Designing a minibinder for the DUF4830 domain-containing protein of Bacillus shivajii

Target sequence: MRKISFLIFVSFIFIIGCQDREREGIPFPKEHENYLSSYGWDIRYSHSKVYFNYQETDKSIVHNQLNEHQKYVQEKKENANIDLTPYLDEPILQRGYIVETGSLNYDWIQAYVYEADDEMIGGYLVLYRKDKNDGVPVEIPLLDYQDLVG

Starting binder: SYKEKLKELMKEIEELQKENPDNPSMYIEFDPEMEEILKKGEEDLLKALAEETEQYLKIQKELEKLKKQ

This is the structural model for those sequences.
């Protein structure tokens, strides 16, 4: 008789319920958690997963004829110090996270991370405080948490 | 509301993804329940996400248009 299976099943339900983290959003790789933690950032919630697949598009067309793509790439270069251009011949994965603000004076902080070919390309932060920058979030390069402590 | 705008954007994105299910130019996944975890005072996060998602949709439309040519 499989009475052991019933006890194991009940134990899993109890353990999941006790963690208070059942709802962390989209499952994410440990490597991203480690990467952000190495800068002092703790993931609170994983809200997005974006996959850019340009590899079937002629690279010259992407650079010359895709206005919205060029705008996006330029914004990341200017604001986040991330140049995606070298990676356009392979798939690019981006993940978006809400991170813990801790004692920082921001209403919320997001972290975004990019990888290609299973390698980290880099990341950036989005900082928001209602009474700063006319209520407009600011993109900055990924910095250590300690560097923002003021 | 920005939560309604985000839902509408994600619906349009999902429809575009179905047009090329085996090899989409972009694949975008947002947690549809994310608003339920926002703390008081974080409502403007939805605006930021909606604006970012709108930019992704524009890029996705450009890429899918090229595949049809």
């Amino acid at each position: 008789m499989r009475k052991i299976s019933f006890l194991i099943f009940v134990s899993f339900i109890f353990i999941i319920g006790c963690q208070d983290r059942e709802r962390e959003g989209i499952p994410f790789p440990k490597e991203h958690e480690n990467y952000l933690s190495s800068y002092g950032w703790d993931i609170r919630y994983s809200h997005s997963k974006v996959y850019f697949n340009y590899q079937e598009t002629d690279k010259s067309i992407v650079h010359n004829q895709l206005n919205e793509h060029q705008k996006y790439v330029q914004e990341k270069k200017e604001n986040a110090n991330i140049d995606l251009t070298p990676y356009l011949d392979e798939p690019i994965l981006q993940r978006g996270y809400i991170v813990e603000t801790g004692s920082l004076n921001y209403d919320w902080i997001q972290a975004y991370v990019y990888e290609a070919d299973d390698e980290m390309i880099g990341g950036y932060l989005v900082l928001y405080r209602k009474d700063k920058n006319d209520g407009v979030p600011v993109e900055i390069p990924l910095l250590d948490y300690q560097d923002l402590v003021g | 509301s920005y939560k309604e705008k985000l839902k509408e954007l994600m619906k349009e994105i999902e429809e575009l993804q179905k047009e090329n299910p085996d090899n989409p130019s972009m694949y975008i996944e947002f947690d549809p329940e994310m608003e339920e975890i926002l703390k008081k005072g974080e409502e403007d996060l939805l605006k930021a996400l909606a604006e970012e998602t709108e930019q992704y949709l524009k890029i996705q439309k450009e890429l899918e248009k090229l595949k049809k040519q």

All structures and binding effects described here are computed predictions, not measurements.

1. How does p.Phe30Leu + p.Leu45Trp + p.Glu62Val change the starting binder's affinity? It is predicted to erode it sharply, so the start remains the working design. Binder Trp45 adds a contact with target His47, but Val62 cannot make the glutamate's hydrogen bonds to the backbone of target Asn67 and Glu68, a plausible part of the cost.

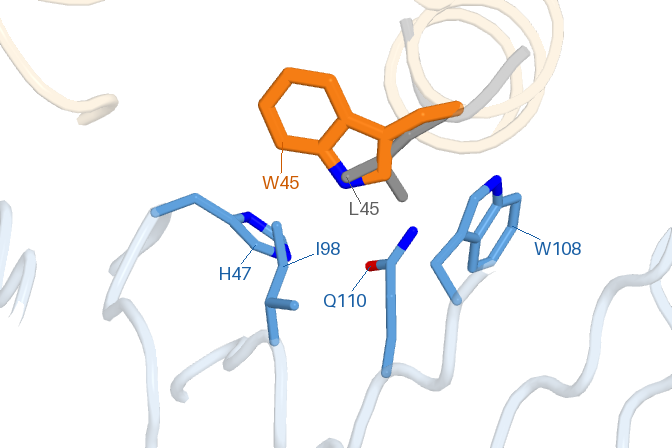
Edit p.Leu45Trp, with the old side chain gray, the new one orange, and target His47, Ile98, Trp108 and Gln110 blue. The close-ups each come from a single predicted structure, whose polar contacts are dashed; the description keeps to bonds found in a majority of the models.

2. How does p.Asn23Asp + p.Tyr27Arg + p.Ile28Val + p.Leu45Ala compare with the working design? Its predicted affinity falls far short. Binder position 23 loses its hydrogen bonds to target Asn53 and Glu56. Ala45 still touches target Trp108 but no longer reaches Ile98 or Gln110, which may leave a largely nonpolar patch underfilled.

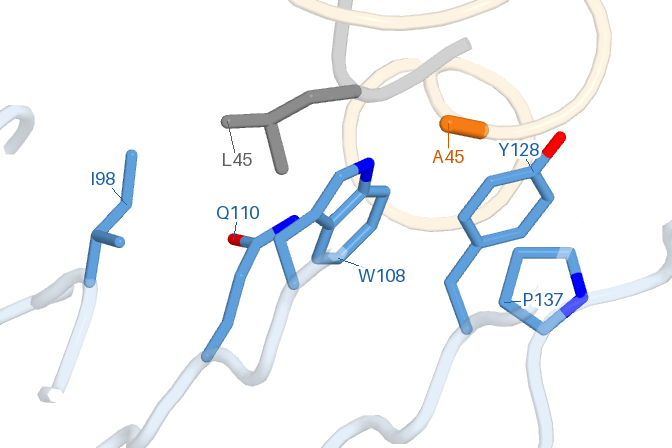
Edit p.Leu45Ala beside target Ile98, Trp108, Gln110 and Tyr128.

3. What is p.Phe30Tyr + p.Tyr56Pro + p.Leu66Ala likely to do to binding? It is expected to diminish it greatly. Binder Tyr56 lies against target Val50, Phe52 and Tyr72 and hydrogen-bonds to Gln94. Proline keeps only the Val50 contact and, lacking a backbone NH, may also distort the binder's third helix.

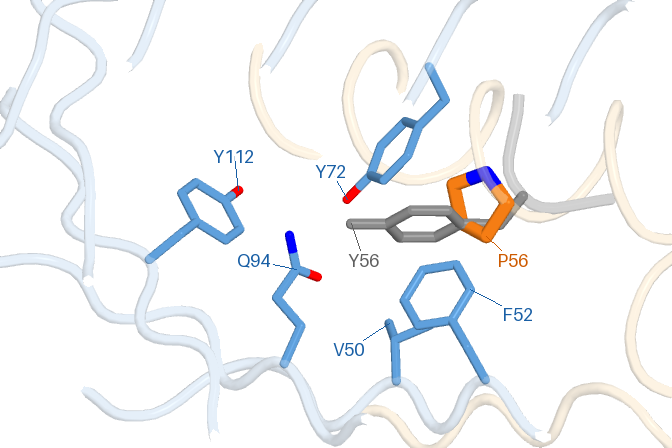
Edit p.Tyr56Pro among target Val50, Phe52, Tyr72 and Gln94.

4. Say we build in p.Asn23Ser + p.Glu42Asn + p.Ala48Ile: gain, loss or no real change in binding? A large predicted loss. Binder Ile48 extends to target Pro137, but neutral Asn42 gives up the salt bridge to target Arg44, and Ser23 drops the hydrogen bonds to target Asn53 and Glu56. The extra nonpolar contact apparently cannot compensate.

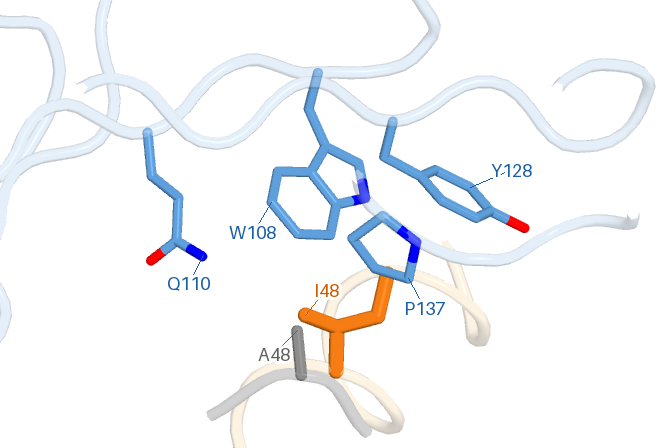
Edit p.Ala48Ile near target Trp108 and Pro137.

5. How does p.Phe30Pro + p.Asp31Arg + p.Asp44Lys + p.Tyr56Ser change binding? It severely erodes predicted binding. The candidate cannot be placed reliably on the target, so its contacts are unknown. The charge reversals may disrupt binder Asp31's salt bridge to target Arg23 and binder Asp44's hydrogen bond to target Tyr128, while serine removes the ring at position 56.

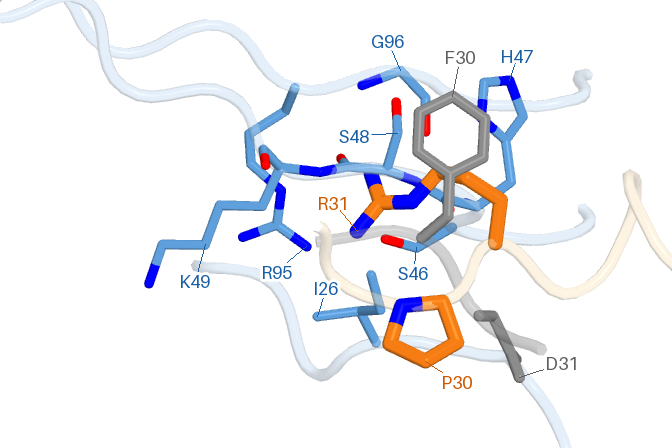
Edits p.Asp31Arg + p.Phe30Pro, laid onto the earlier design's pose, near target Ser46, His47, Ser48 and Arg95.

6. How does p.Glu29Asp + p.Glu33Asp + p.Leu63Met compare with the working design? It outperforms it in predicted affinity and takes its place. Binder Asp29 forms a salt bridge with target Lys49. Asp33 meets target Tyr45 and hydrogen-bonds to the Ser46 backbone, where glutamate only grazed the surface. Flexible Met63 adds target His69 to its contacts. Any of these could contribute, and binder Asp31 also switches its hydrogen bond from target Tyr45 to Ser46.

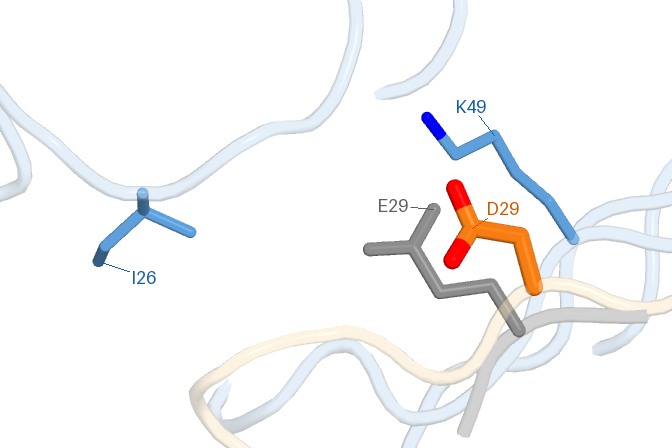
Edit p.Glu29Asp beside target Ile26 and Lys49.

7. What is p.Ser25Val + p.Asp29Glu + p.Glu42Asp + p.Leu66Ala likely to do? It is predicted to enhance binding, and this candidate becomes the working design. Binder Val25 keeps its backbone bond to target Asn53 and now rests against Glu56 and Thr57. The restored Glu29 holds the bridge to target Lys49 and touches Tyr51, while Asp42 merely brushes target Trp108. Binder Ala66 gains a backbone hydrogen bond with target Asp58, perhaps because a small side chain lets the helix end approach. That edit was also in candidate 3, so it guarantees nothing alone.

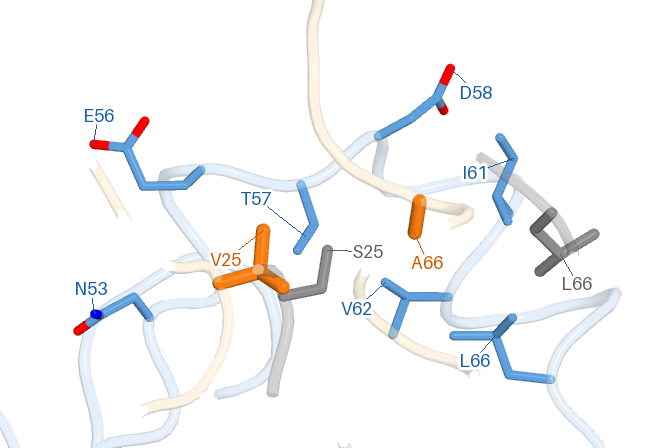
Edits p.Ser25Val + p.Leu66Ala near target Asn53, Glu56, Thr57, Asp58 and Ile61.

8. Say we introduce p.Asn23Val + p.Ile37Ala + p.Leu45Gln + p.Tyr56Ile: gain, loss or no real change? A large loss of computed affinity. Binder Ala37 no longer reaches target His47 and Ile98, and Gln45 puts a polar amide against target Ile98 and Trp108. Ile56, with neither ring nor hydroxyl, loses target Tyr72 and the Gln94 hydrogen bond.

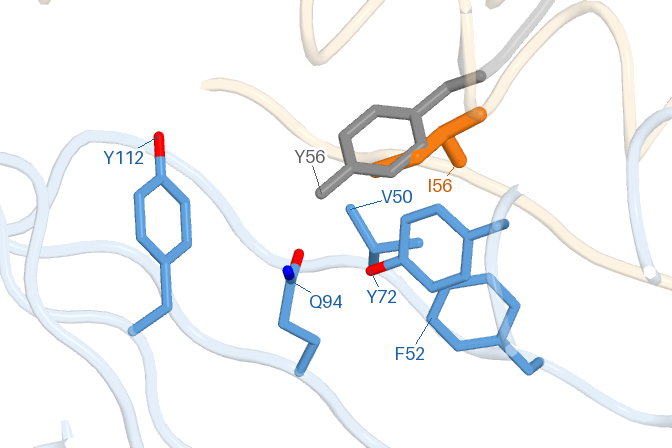
Edit p.Tyr56Ile among target Val50, Phe52, Tyr72 and Gln94.

9. How does p.Met26Phe + p.Tyr27Met + p.Lys68Ala change binding? It is predicted to erode it. Binder positions 26 and 27 keep their partners on the target strand. Ala68, however, lets go of target Gln55, Glu56 and Thr57, and binder Val25 loses the latter two, suggesting a looser hold on that stretch.

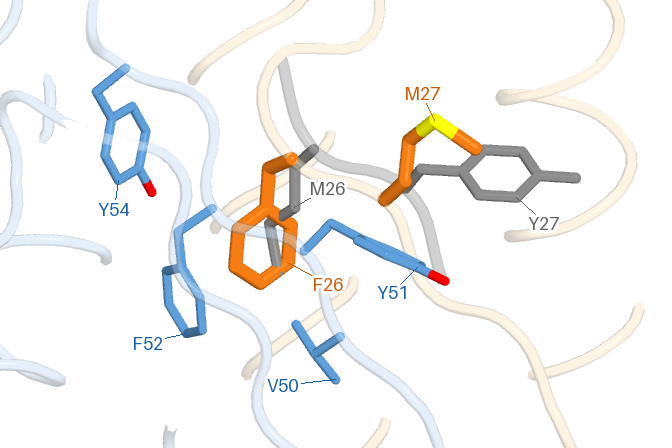
Edits p.Tyr27Met + p.Met26Phe along target Val50, Tyr51 and Phe52.

10. How does p.Tyr27Glu + p.Glu29Leu + p.Asp42Gly + p.Glu62Asp compare with the working design? It falls far short in modelled affinity. The binder shifts, and its positions 27 and 29 lose their backbone pairing with target Tyr51 and Lys49, along with the salt bridge. Binder Asp62 keeps its charge but loses the backbone hydrogen bonds to target Asn67, Glu68 and His69, so reach probably matters there.

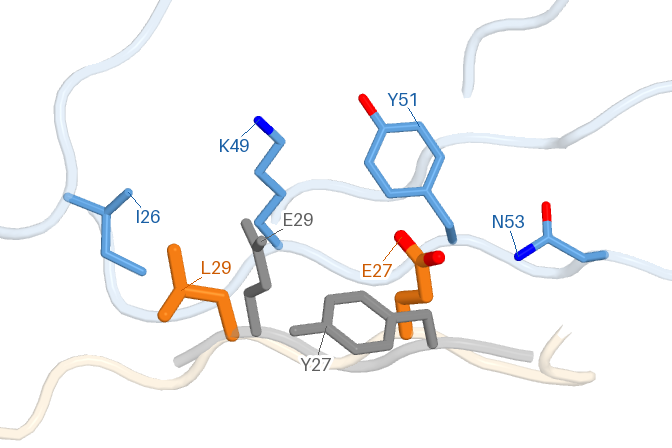
Edits p.Glu29Leu + p.Tyr27Glu near target Ile26, Lys49 and Tyr51.

11. What is p.Pro24Glu + p.Ile37Ser + p.Glu62Lys likely to do? It is expected to diminish binding greatly. In an altered pose, binder position 24 loses its backbone bond to target Asn53, and small, polar Ser37 retains only target Tyr45. Lys62 cannot accept hydrogen bonds at the start of the target helix, a site that generally suits negative charge.

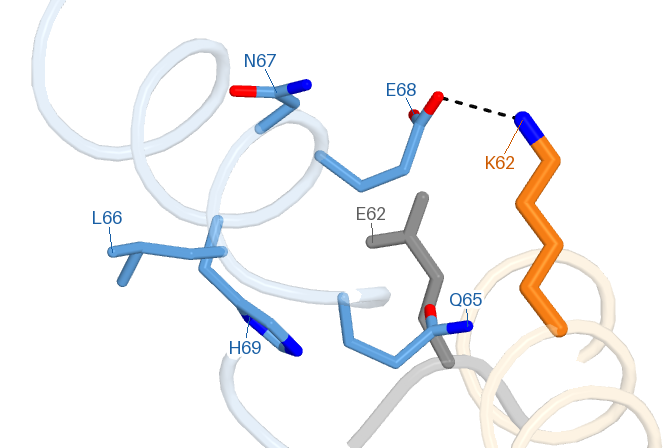
Edit p.Glu62Lys beside target Leu66, Asn67, Glu68 and His69.

12. Say we make p.Phe30Arg + p.Asp31Glu + p.Asp33Gly + p.Asp42Tyr: gain, loss or no real change? A large predicted loss of binding. The binder moves, and the longer Glu31 keeps its backbone bond to target His47 but loses the Arg95 salt bridge and the hydrogen bonds to Ser46 and Ser48. Gly33 has no side chain to bond with target Ser46. Short acids seem to fit here.

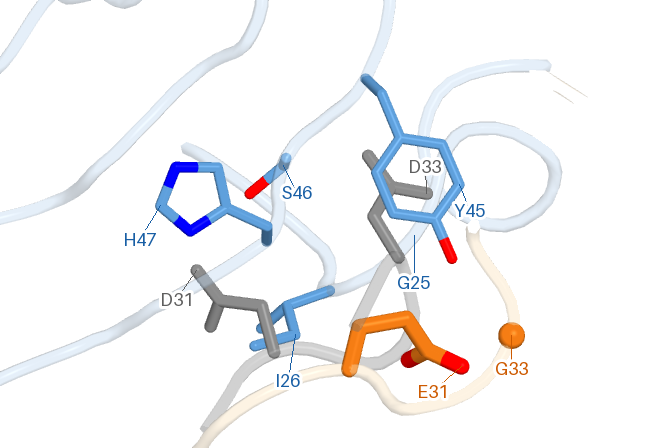
Edits p.Asp31Glu + p.Asp33Gly, with the old binder laid onto the new pose, near target Tyr45, Ser46 and His47.

13. How does p.Met26Ile + p.Gln55Ser + p.Ile59Met change binding? It lowers predicted affinity. Branched Ile26 in the binder keeps target Phe52 but loses Val50, and Ser55 appears too short for the hydrogen bond to target Glu75. Met59 keeps isoleucine's partners, though that does not prove it harmless.

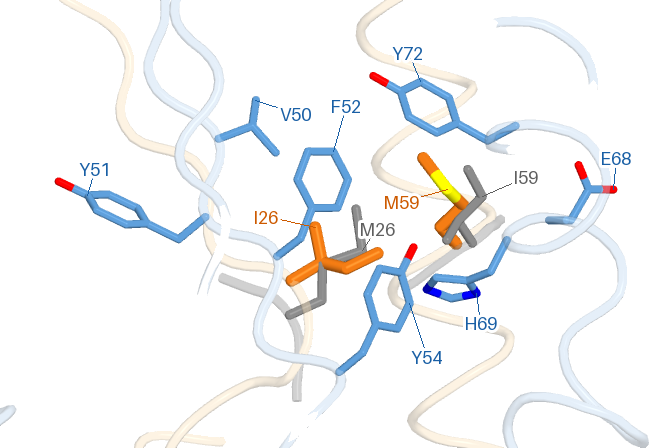
Edits p.Ile59Met + p.Met26Ile among target Val50, Phe52, Glu68, His69 and Tyr72.

14. How does p.Glu29Phe + p.Asp44Phe + p.Leu45Tyr compare with the working design? Its computed affinity is far lower. Binder Phe29 preserves backbone pairing with target Lys49 but has no charge for the salt bridge. Phe44 loses the hydrogen bond to target Tyr128, and Tyr45 bonds to target Gln110 while leaving Ile98. The rings seem poor replacements for these specific contacts.

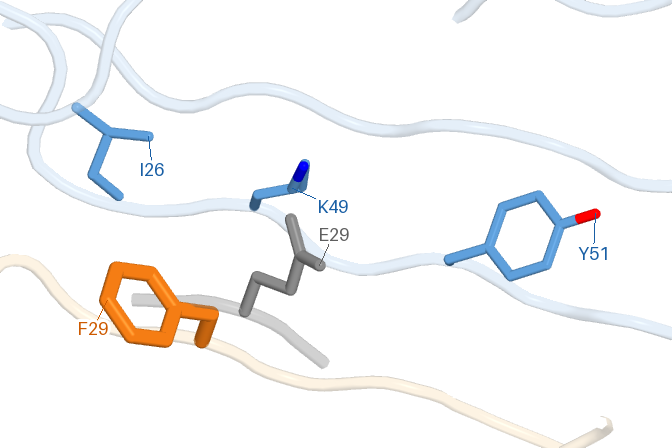
Edit p.Glu29Phe beside target Ile26, Lys49 and Tyr51.

15. What is p.Ile28Pro + p.Phe30Tyr + p.Glu52Lys likely to do? It is predicted to diminish binding. Binder Lys52 gains a salt bridge to target Glu139 and a hydrogen bond to Tyr124, but sits near the target's positive Lys76. Pro28 still touches target Val50, yet proline suits strands poorly. Repulsion or strain may outweigh the gains.

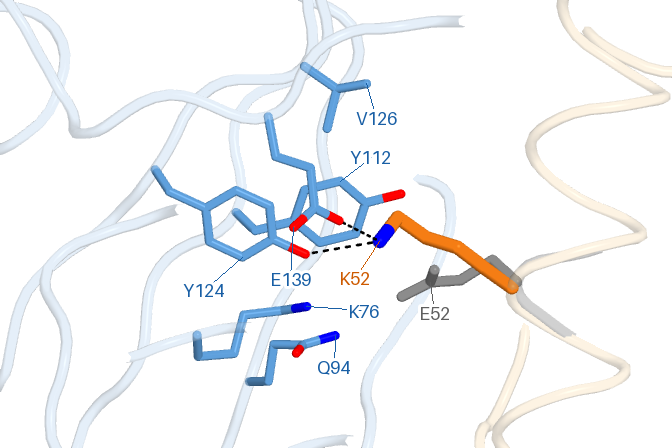
Edit p.Glu52Lys among target Lys76, Tyr112, Tyr124 and Glu139.

16. Say we build in p.Asn23Lys + p.Phe30Ile + p.Leu49Ala: gain, loss or no real change? A large loss in modelled binding. Binder Lys23 reaches target Glu56 and position 30 stays marginal, while Ala49 loses target His47. Binder Glu29 and Asp31 also lose polar contacts, so the effect may be partly indirect.

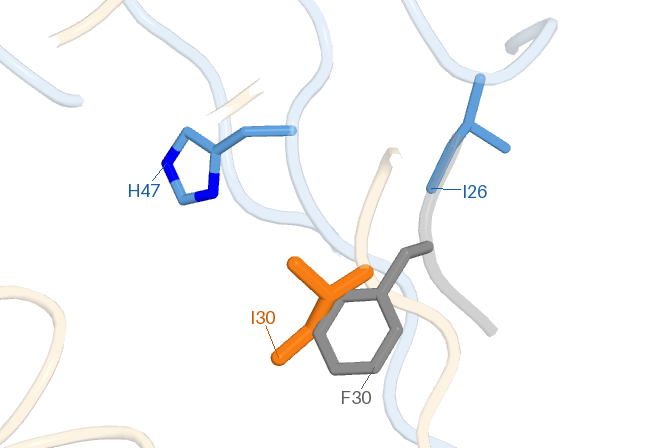
Edit p.Phe30Ile near target Ile26 and His47.

17. How does p.Glu29Asp + p.Pro32Ser + p.Leu45Ala + p.Leu49Ala change binding? It is predicted to erode it sharply. Trimming the binder's two leucines removes their contacts with target Ile98 and His47, probably leaving a gap. Binder Asp29 lacks the bridge to target Lys49 that it made in candidate 6, so that interaction seems to depend on context.

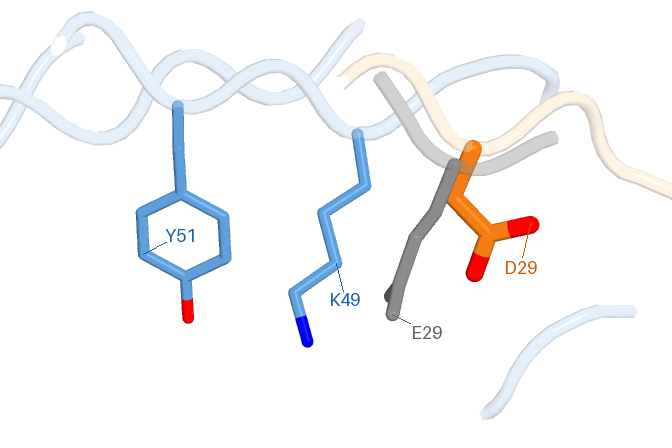
Edit p.Glu29Asp beside target Lys49 and Tyr51.

18. How does p.Ile13Val + p.Asp42Asn + p.Gln55Ser + p.Met63Phe compare with the working design? It falls far short in predicted affinity. Binder Ser55 again loses the bond to target Glu75, yet Phe63 adds target Leu66 and His69, Asn42 settles against target Trp108, and position 13 stays off the interface. These contacts do not readily explain so large a drop.

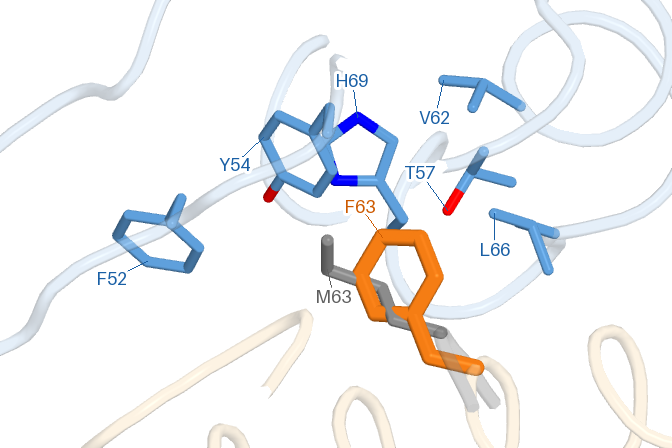
Edit p.Met63Phe among target Tyr54, Leu66 and His69.

19. What is p.Asp44Met + p.Leu49Tyr + p.Lys68Phe likely to do? It is expected to diminish binding greatly. Binder Tyr49 trades target His47 for a hydrogen bond to Gln110. Nonpolar Met44 loses the bond to target Tyr128, and Phe68 detaches from target Gln55, Glu56 and Thr57, suggesting that both positions favor their polar residues.

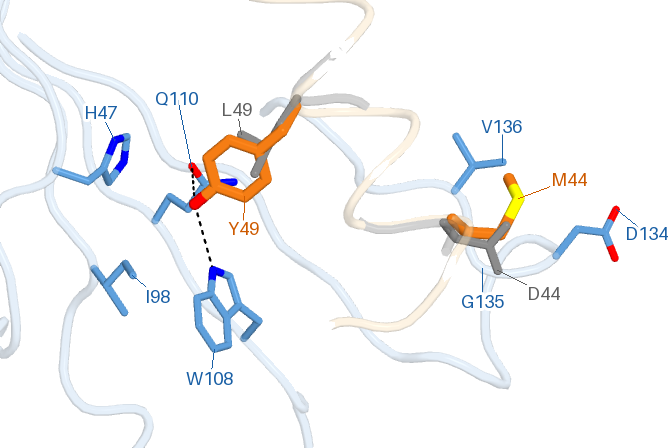
Edits p.Asp44Met + p.Leu49Tyr, with the old binder laid onto the new pose, near target His47, Gln110, Gly135 and Val136.

The best design is candidate 7, predicted to bind far better than the start. Its net edits are p.Ser25Val + p.Glu33Asp + p.Glu42Asp + p.Leu63Met + p.Leu66Ala.

Final binder: SYKEKLKELMKEIEELQKENPDNPVMYIEFDPDMEEILKKGDEDLLKALAEETEQYLKIQKEMEKAKKQ

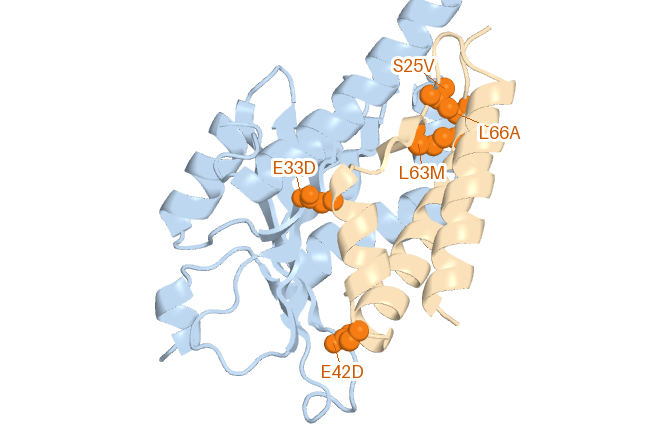
The final complex, with the target pale blue, the binder pale orange and side chains that differ from the start as orange spheres.

Because edits always came in groups, each position's preference is an inference. The predictions favor a binder strand paired with target Lys49 through Asn53, with valine leading in at 25, methionine at 26 and an acid at 29 facing Lys49. Just beyond it, they favor short aspartates at 31 and 33 around target Ser46.

In the binder's helices, they favor aliphatic Ile37, Leu45 and Leu49 over target His47, Ile98 and Trp108, and the ring and hydroxyl of Tyr56. Binder Asp44 and Gln55 supply hydrogen bonds, and Glu62 caps the target helix at Asn67 through His69. Flexible Met63, small Ala66 and polar Lys68 complete the binder's interface.

The predictions argue against proline in the binder's paired strand or at 56, shrinking or enlarging its aliphatic anchors, and changing the length or charge of the acids at 31 and 62.